Engineer: The target is a bacterial methylated-DNA--protein-cysteine methyltransferase: MNATFTDCYTSPLGLVQVSASCDAITAVTFVDHPPSKVNANALTTLAIDQLSEYFTGHRHAFTLPLEAAGTPFQKQVWQALLSIEYGSLASYSDIATEIGNPKAVRAVGAANGKNPIAIVVPCHRVIGKNGTLTGYAGGIDKKQQLLALEQRRT

The starting design is a 68-residue minibinder: SRTPREIFRELADFFGQFFLAMRGMVARARAANPDYSAAEARRLIRKYARYLVREFRRSYRREVRRAQ

Predicted starting complex, target first:
């Protein structure tokens, strides 16, 4: 059964919509308006708990089953993003090298920008060579804010 | 570093706490969504428990490699 479940979480950076199947999280997206209908399951509830912990600084890694729709190349890129630890950064060329296709830097950037599961799949942790903030699905403003949150000194 | 026996004990403690926490989470989700059935929730708990065991095993193997 692959019914679509949806819930919404009010984060310090704005509204975050979470979508899940019966088996996995399929999307996490910054949105301007809450969904017209909340349709929660245990996965959307769990994801919102973990997101709340992330935004309060009490969680640095997510334990959620994920299933993002995309091409095999996109899925390779998104899987490689999961290796970037909280508070760390990678370049687009680092990701291209990790997936075994070091010449595919532009394609990696495009895939990074099409990540359907923001925050949990940390596309915000990938930056350009000059520190430029491009290729983020939630927009550059959200990317900057997430990076600032993760760079807090302890 | 932790031995295999210590990790199995930690897993047993974790699963006791896991089932208590998951019952609460399922109750919240079902209160918010009457169409989310108890049968679907029980199936998810089993799948998520298996997912978490795999994540614990991966974490343990990394810890052992770093200790060597």
């Amino acid at each position: 059964m692959n019914a679509t479940f949806t819930d919404c979480y009010t984060s310090p950076l704005g509204l975050v919509q979470v979508s899940a199947s019966c088996d996995a999280i399929t999307a996490v997206t910054f949105v301007d308006h809450p969904p017209s209908k909340v349709n929660a399951n245990a996965l959307t509830t769990l994801a919102i708990d973990q997101l709340s912990e992330y935004f309060t600084g009490h969680r640095h890694a997510f334990t959620l089953p994920l299933e993002a729709a995309g091409t095999p190349f996109q899925k390779q890129v998104w899987q490689a993003l999961l290796s970037i630890e909280y508070g760390s950064l990678a370049s687009y060329s680092d990701i291209a090298t990790e997936i075994g296709n070091p010449k595919a830097v532009r394609a990696v950037g495009a895939a990074n920008g099409k990540n359907p599961i923001a925050i949990v799949v940390p596309c915000h942790r990938v930056i350009g060579k000059n520190g430029t903030l491009t290729g983020y699905a939630g927009g550059i403003d959200k990317k900057q804010q997430l990076l600032a949150l993760e760079q807090r000194r302890t | 570093s932790r031995t295999p026996r210590e990790i199995f004990r930690e897993l047993a403690d974790f699963f006791g706490q896991f089932f208590l926490a998951m019952r609460g989470m399922v109750a919240r989700a079902r209160a918010a969504n009457p169409d989310y059935s108890a049968a679907e929730a029980r199936r998810l708990i089993r799948k998520y428990a298996r997912y978490l065991v795999r994540e614990f095993r991966r974490s343990y193997r990394r810890e052992v490699r770093r200790a060597q």

Where do they meet?

Analyst: All structures and outcomes here are computed predictions, with no experimental check. The binder's first helix lies against target Asn41, Thr45, Leu46 and Asp49. Its connecting loop meets target Phe5 and the stretch from Asn39 to Ala42. Its second helix reaches target Asp23, Ala42, Leu43, Leu46 and the loop from Thr63 to Pro65.

Engineer: What does Tyr36 to Leu do in the binder's loop?

Analyst: The mutant ranks worse than the start. Tyr36 rests against target Phe5, Asn41 and Ala42 and hydrogen-bonds to the Ala42 backbone. The mutant cannot be placed reliably, but leucine has neither ring nor hydroxyl, which may explain the decline.

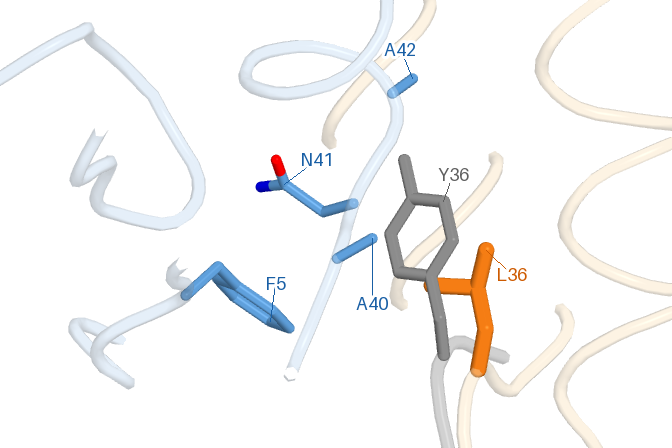
Tyr36 to Leu, overlaid on the earlier pose, with the old side chain gray, the new one orange, and target Phe5, Ala40, Asn41 and Ala42 blue. Throughout, dashed lines are the polar contacts of just the one model drawn; a bond that most other predictions lack is treated as absent in the text.

Engineer: And Met25 to Asn, in the first helix?

Analyst: That is expected to hurt, so the start remains the incumbent. Met25 lies against target Thr45 and Leu46, and the mutant's pose is uncertain. A polar amide probably suits that largely nonpolar patch poorly.

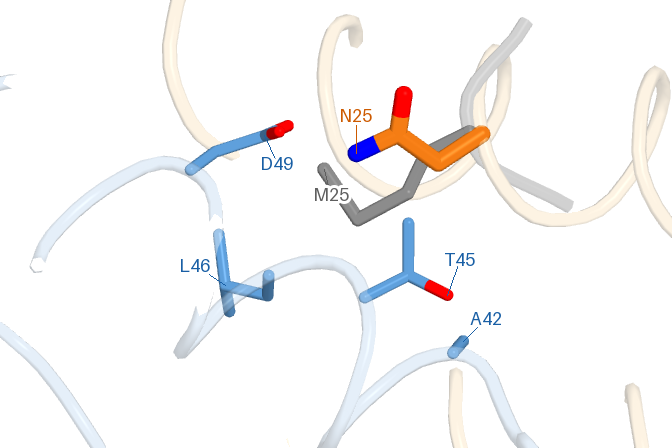
Met25 to Asn, overlaid on the earlier pose, near target Thr45 and Leu46.

Engineer: What about Ala32 to Arg, further along that helix?

Analyst: It ranks far better and becomes the incumbent. Alanine makes no lasting contact, whereas arginine forms a salt bridge with target Asp7. A long, positive side chain apparently reaches a carboxylate that alanine leaves unused.

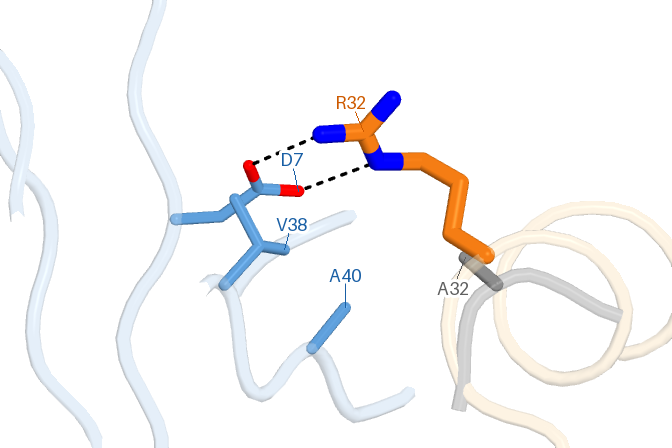
Ala32 to Arg, with target Asp7, Val38 and Ala40.

Engineer: How does Arg32 to Lys compare?

Analyst: It ranks about the same, and Arg32 stays. Lysine keeps the salt bridge to target Asp7 and also touches Ala40, suggesting that either positive group serves.

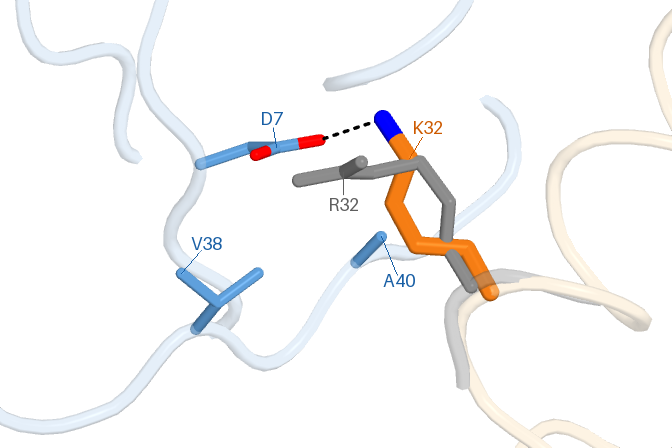
Arg32 to Lys, with target Asp7, Val38 and Ala40.

Engineer: What happens with Met25 to Leu?

Analyst: This substitution is predicted to boost binding and is carried forward. In the incumbent, Met25 touches target Ala42 and Thr45, while leucine covers both plus Leu46. Its branched, less flexible hydrocarbon may settle more readily against the target helix.

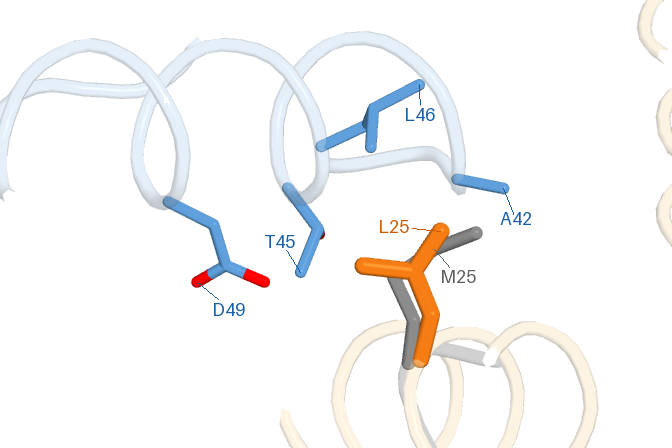
Met25 to Leu, beside target Ala42, Thr45 and Leu46.

Engineer: And Phe18 to Ala, also in the first helix?

Analyst: It is computed to be strongly favorable, and Ala18 joins Leu25 and Arg32 in the incumbent. Phe18 has no consistent contact, yet alanine sits against target Thr63, as binder Phe14 and Phe15 now do. Binder Ala29 also shifts from target Asn41 to Thr45. Removing the bulky ring plausibly lets the helix seat more closely.

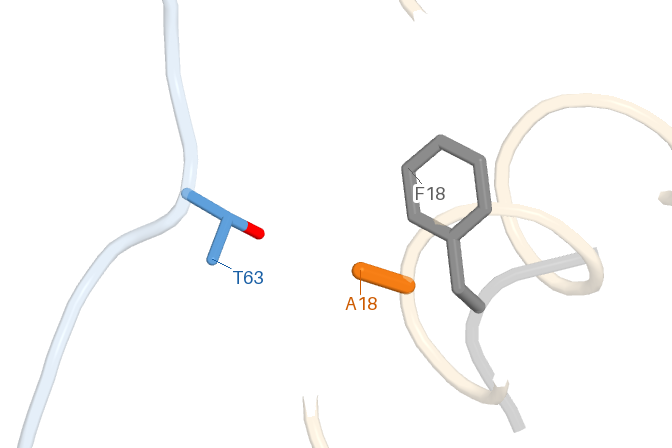
Phe18 to Ala, with the old binder overlaid on the new pose, beside target Thr63.

Engineer: In that background, what does Arg32 to Ala do?

Analyst: It is predicted to diminish binding, so arginine stays. The salt bridge to target Asp7 disappears, along with packing against Asp7 and Ala40, and binder Asn33 stops resting on Ala40. This supports the idea that the charge pair contributes.

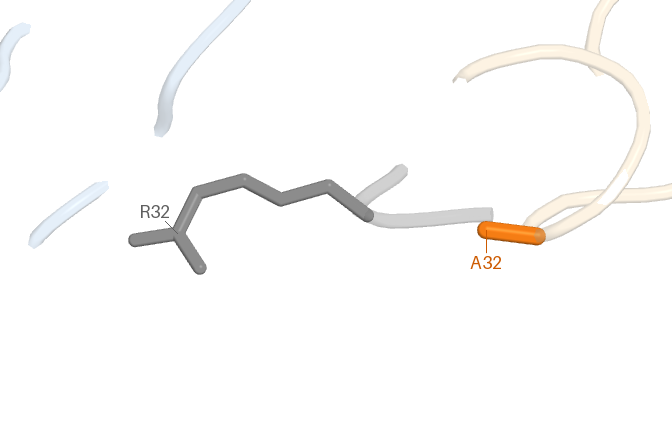
Arg32 to Ala, with the old binder overlaid on the new pose.

Engineer: How does Leu52 to Tyr fare in the second helix?

Analyst: The mutant ranks far worse. Leu52 only grazes target Thr63, and tyrosine finds no stable partner. Binder Phe15 and Ala18 lose Thr63 and Leu25 loses target Ala42, although Ala29 and Asn33 gain packing against target Asn41 and Asn39. The larger ring may disturb how the first helix sits.

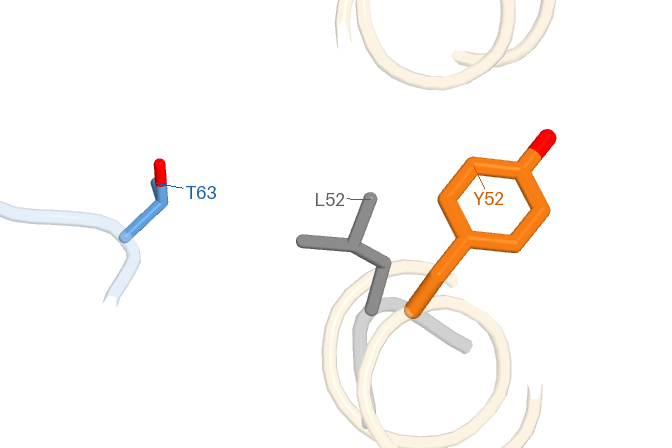
Leu52 to Tyr, near target Thr63.

Engineer: What about Leu44 to Arg, in the same helix?

Analyst: That is computed to be strongly unfavorable. Leu44 nestles against target Ala42 and Leu43. No dependable pose emerges for the mutant, so it is only an inference that a long, charged side chain is hard to accommodate there.

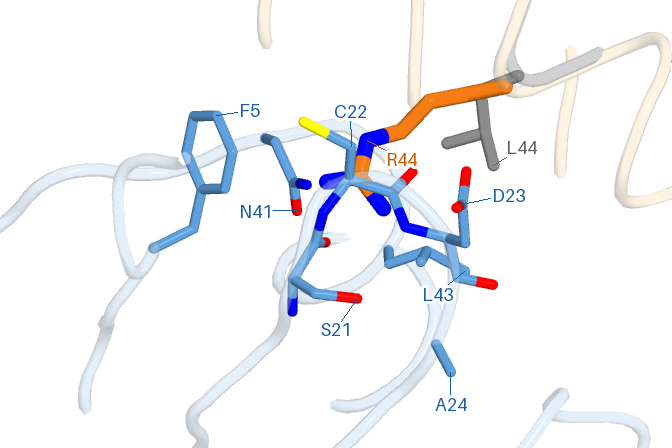
Leu44 to Arg, overlaid on the earlier pose, near target Cys22, Asp23, Asn41 and Leu43.

Engineer: And Glu40 to Trp, a turn earlier?

Analyst: It is expected to hurt badly. Glu40 just brushes target Cys22, and the mutant has no trustworthy placement. So light a contact does not explain the drop, though tryptophan's bulk might crowd the edge of the interface.

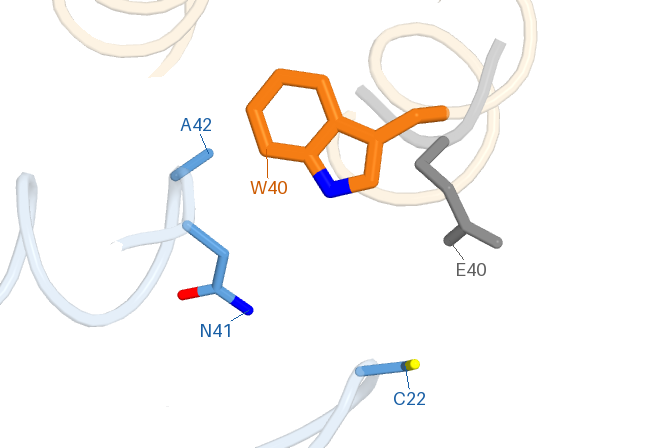
Glu40 to Trp, overlaid on the earlier pose, near target Cys22, Asn41 and Ala42.

Engineer: What comes of Tyr48 to Ser, in the second helix?

Analyst: It is predicted to diminish binding sharply. Tyr48 lies against target Leu46 and Pro65 and hydrogen-bonds to Thr63, including its backbone. Serine keeps none of this, and binder Phe14, Phe15 and Ala18 also leave Thr63. New contacts with target Cys22, Asn39 and Asn41 evidently do not compensate. A hydroxyl seems of little use here without the ring's reach and surface.

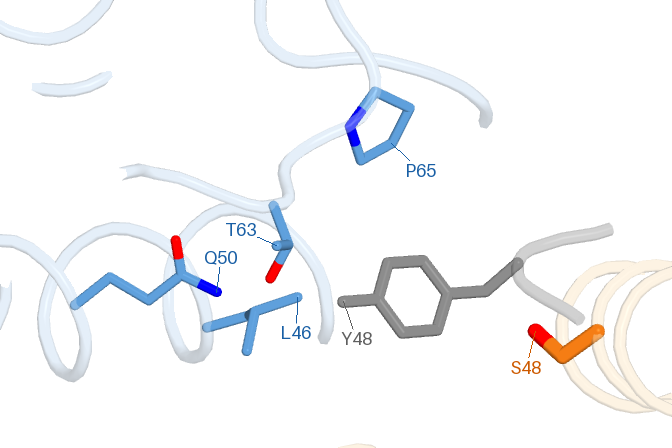
Tyr48 to Ser, with target Leu46, Gln50, Thr63 and Pro65.

Engineer: Back in the first helix, what does Leu25 to Glu do?

Analyst: This mutant ranks worse. Glutamate still touches target Thr45 and Leu46, but loses Ala42 and brings a negative charge close to Asp49. Repulsion and the cost of partly burying a carboxylate are likely reasons.

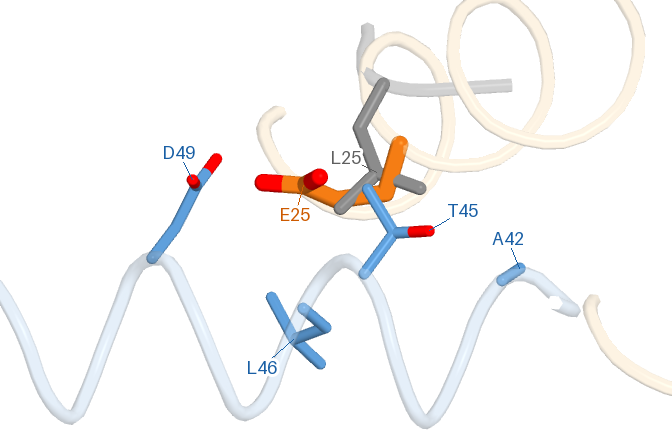
Leu25 to Glu, with target Ala42, Thr45, Leu46 and Asp49.

Engineer: And the binder's Leu44 to Gln?

Analyst: It is computed to be roughly neutral, so leucine stays. Glutamine trades contact with target Ala42 and Leu43 for packing against Cys22 and a hydrogen bond to its backbone. Binder Met22 also gains target Leu46, and binder Arg43 forms a salt bridge with target Asp23. The position thus tolerates an uncharged polar residue, perhaps because the new contacts offset the lost ones.

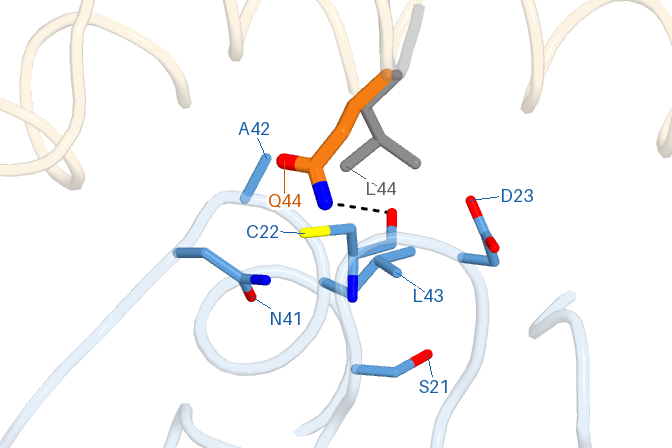
Leu44 to Gln, with target Cys22, Asp23, Ala42 and Leu43.

Engineer: How does Leu25 to Ala rank?

Analyst: About level with the incumbent, which is kept. Alanine holds target Thr45 and Leu46 but gives up Ala42. Binder Met22, Val26 and Arg28 pick up target Leu46, Ala42 and Thr45 respectively, while Ala29 and Arg32 lose some packing. Neighbors appear to cover for the smaller side chain.

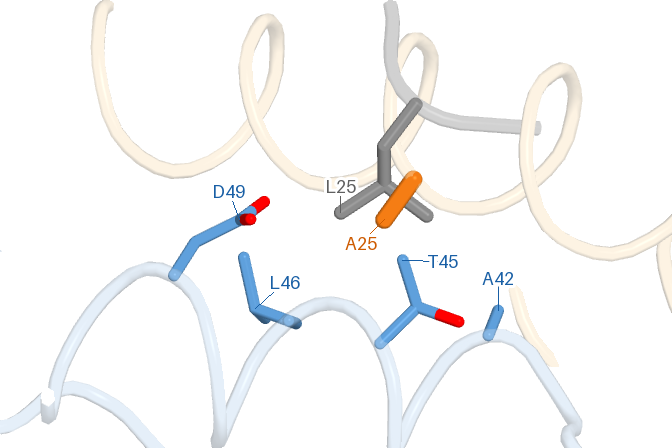
Leu25 to Ala, beside target Ala42, Thr45 and Leu46.

Engineer: What about Asn33 to Val, in the binder's loop?

Analyst: That ranks far worse. Asn33 hydrogen-bonds to target Asn39 and the backbone of Ala40, and also leans on Ala40. The mutant's pose is unresolved, but valine's side chain cannot form hydrogen bonds, so the loop probably loses an anchor.

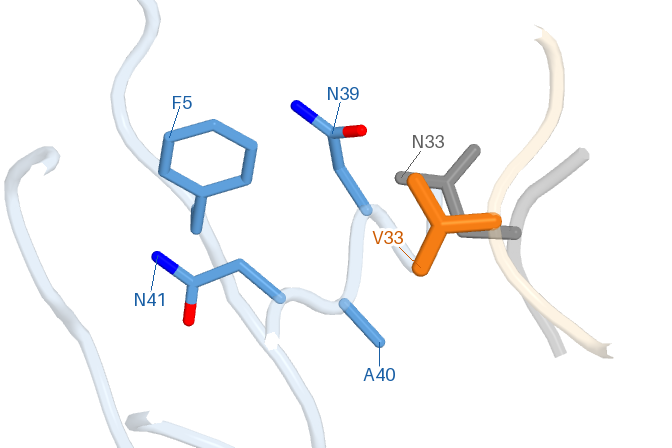
Asn33 to Val, overlaid on the earlier pose, near target Asn39, Ala40 and Asn41.

Engineer: And Tyr36 to Ser, in the same loop?

Analyst: The substitution is computed to be unfavorable. Tyrosine's packing against target Asn41 and Ala42 goes, as does its bond to the Ala42 backbone, and serine makes no steady replacement. The salt bridge from binder Arg28 to target Asp49 is also lost, though Phe14 gains target Ala61. With leucine also falling short, this position seems to favor tyrosine's combination of reach and hydrogen bonding.

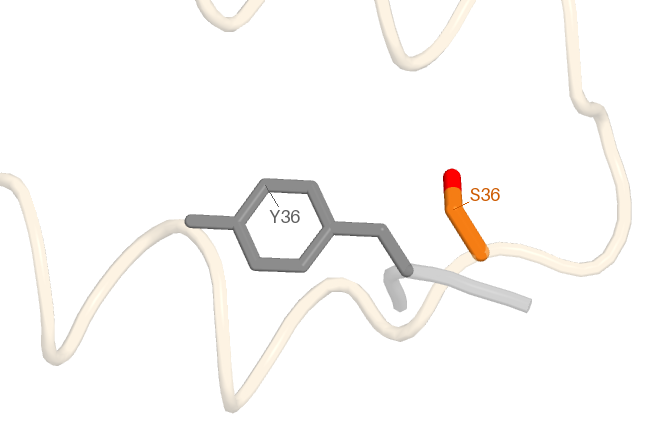
Tyr36 to Ser, with the old binder overlaid on the new pose.

Engineer: What does Leu25 to Ile do?

Analyst: The ranking is essentially unchanged, and leucine stays. Isoleucine covers target Ala42, Thr45 and Leu46 as leucine does and adds Asp49, while binder Arg32 loses some packing. Either branched hydrocarbon appears to fit.

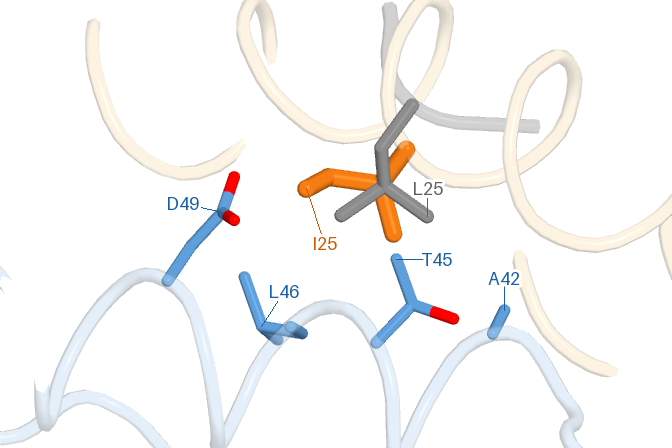
Leu25 to Ile, with target Ala42, Thr45, Leu46 and Asp49.

Engineer: And Leu25 to His?

Analyst: It is expected to hurt. Histidine touches target Thr45, Leu46 and Asp49 but not Ala42, and binder Arg28 loses its salt bridge to Asp49. Alanine gives up Ala42 without penalty, so the polar ring and the broken charge pair are likelier causes.

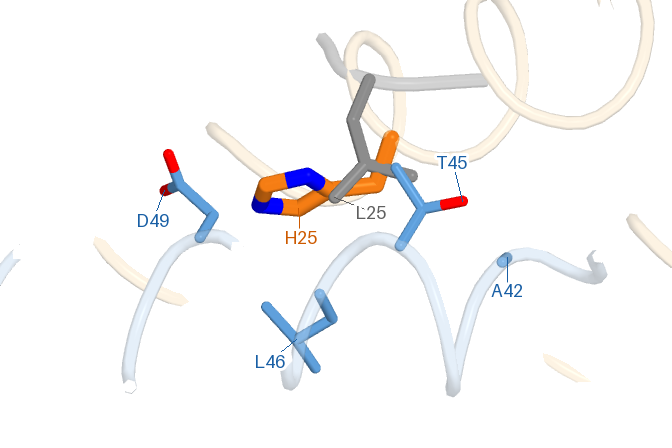
Leu25 to His, with target Ala42, Thr45, Leu46 and Asp49.

Engineer: Which design ranks best overall?

Analyst: The one carrying Phe18 to Ala, Met25 to Leu and Ala32 to Arg, which ranks far better than the start and has a confidently predicted interface: SRTPREIFRELADFFGQAFLAMRGLVARARARNPDYSAAEARRLIRKYARYLVREFRRSYRREVRRAQ

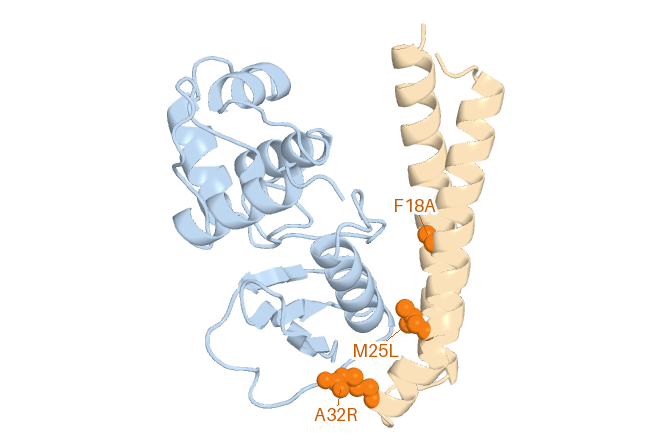
The final complex, with the target pale blue, the binder pale orange, and the side chains that differ from the start as orange spheres.

Engineer: What does this target want from a binder?

Analyst: The predictions favor close packing around target Thr63. Binder Tyr48 supplies a ring and hydrogen bonds there, and a small residue at position 18 appears to let Phe14 and Phe15 join in. Binder Tyr51 bonds to the backbone of neighboring target Leu64, though no mutant tests it. Along target Asn39 to Ala42, they favor the hydrogen bonds of binder Asn33 and Tyr36.

Facing target Thr45 and Leu46, binder position 25 does best with a plain hydrocarbon: leucine, isoleucine or alanine. Position 32 favors arginine or lysine opposite target Asp7, and position 44 accepts leucine or glutamine. Binder Arg28, Lys47 and Arg66 pair with target Asp49, Asp23 and Glu85, but their separate contributions are untested.

The predictions argue against polar or acidic side chains at binder position 25, shortening Arg32, Tyr36 or Tyr48, and removing the amide at 33. They also disfavor arginine at 44 and large rings at 18, 40 and 52, three positions where bulk appears costly despite little direct contact with the target.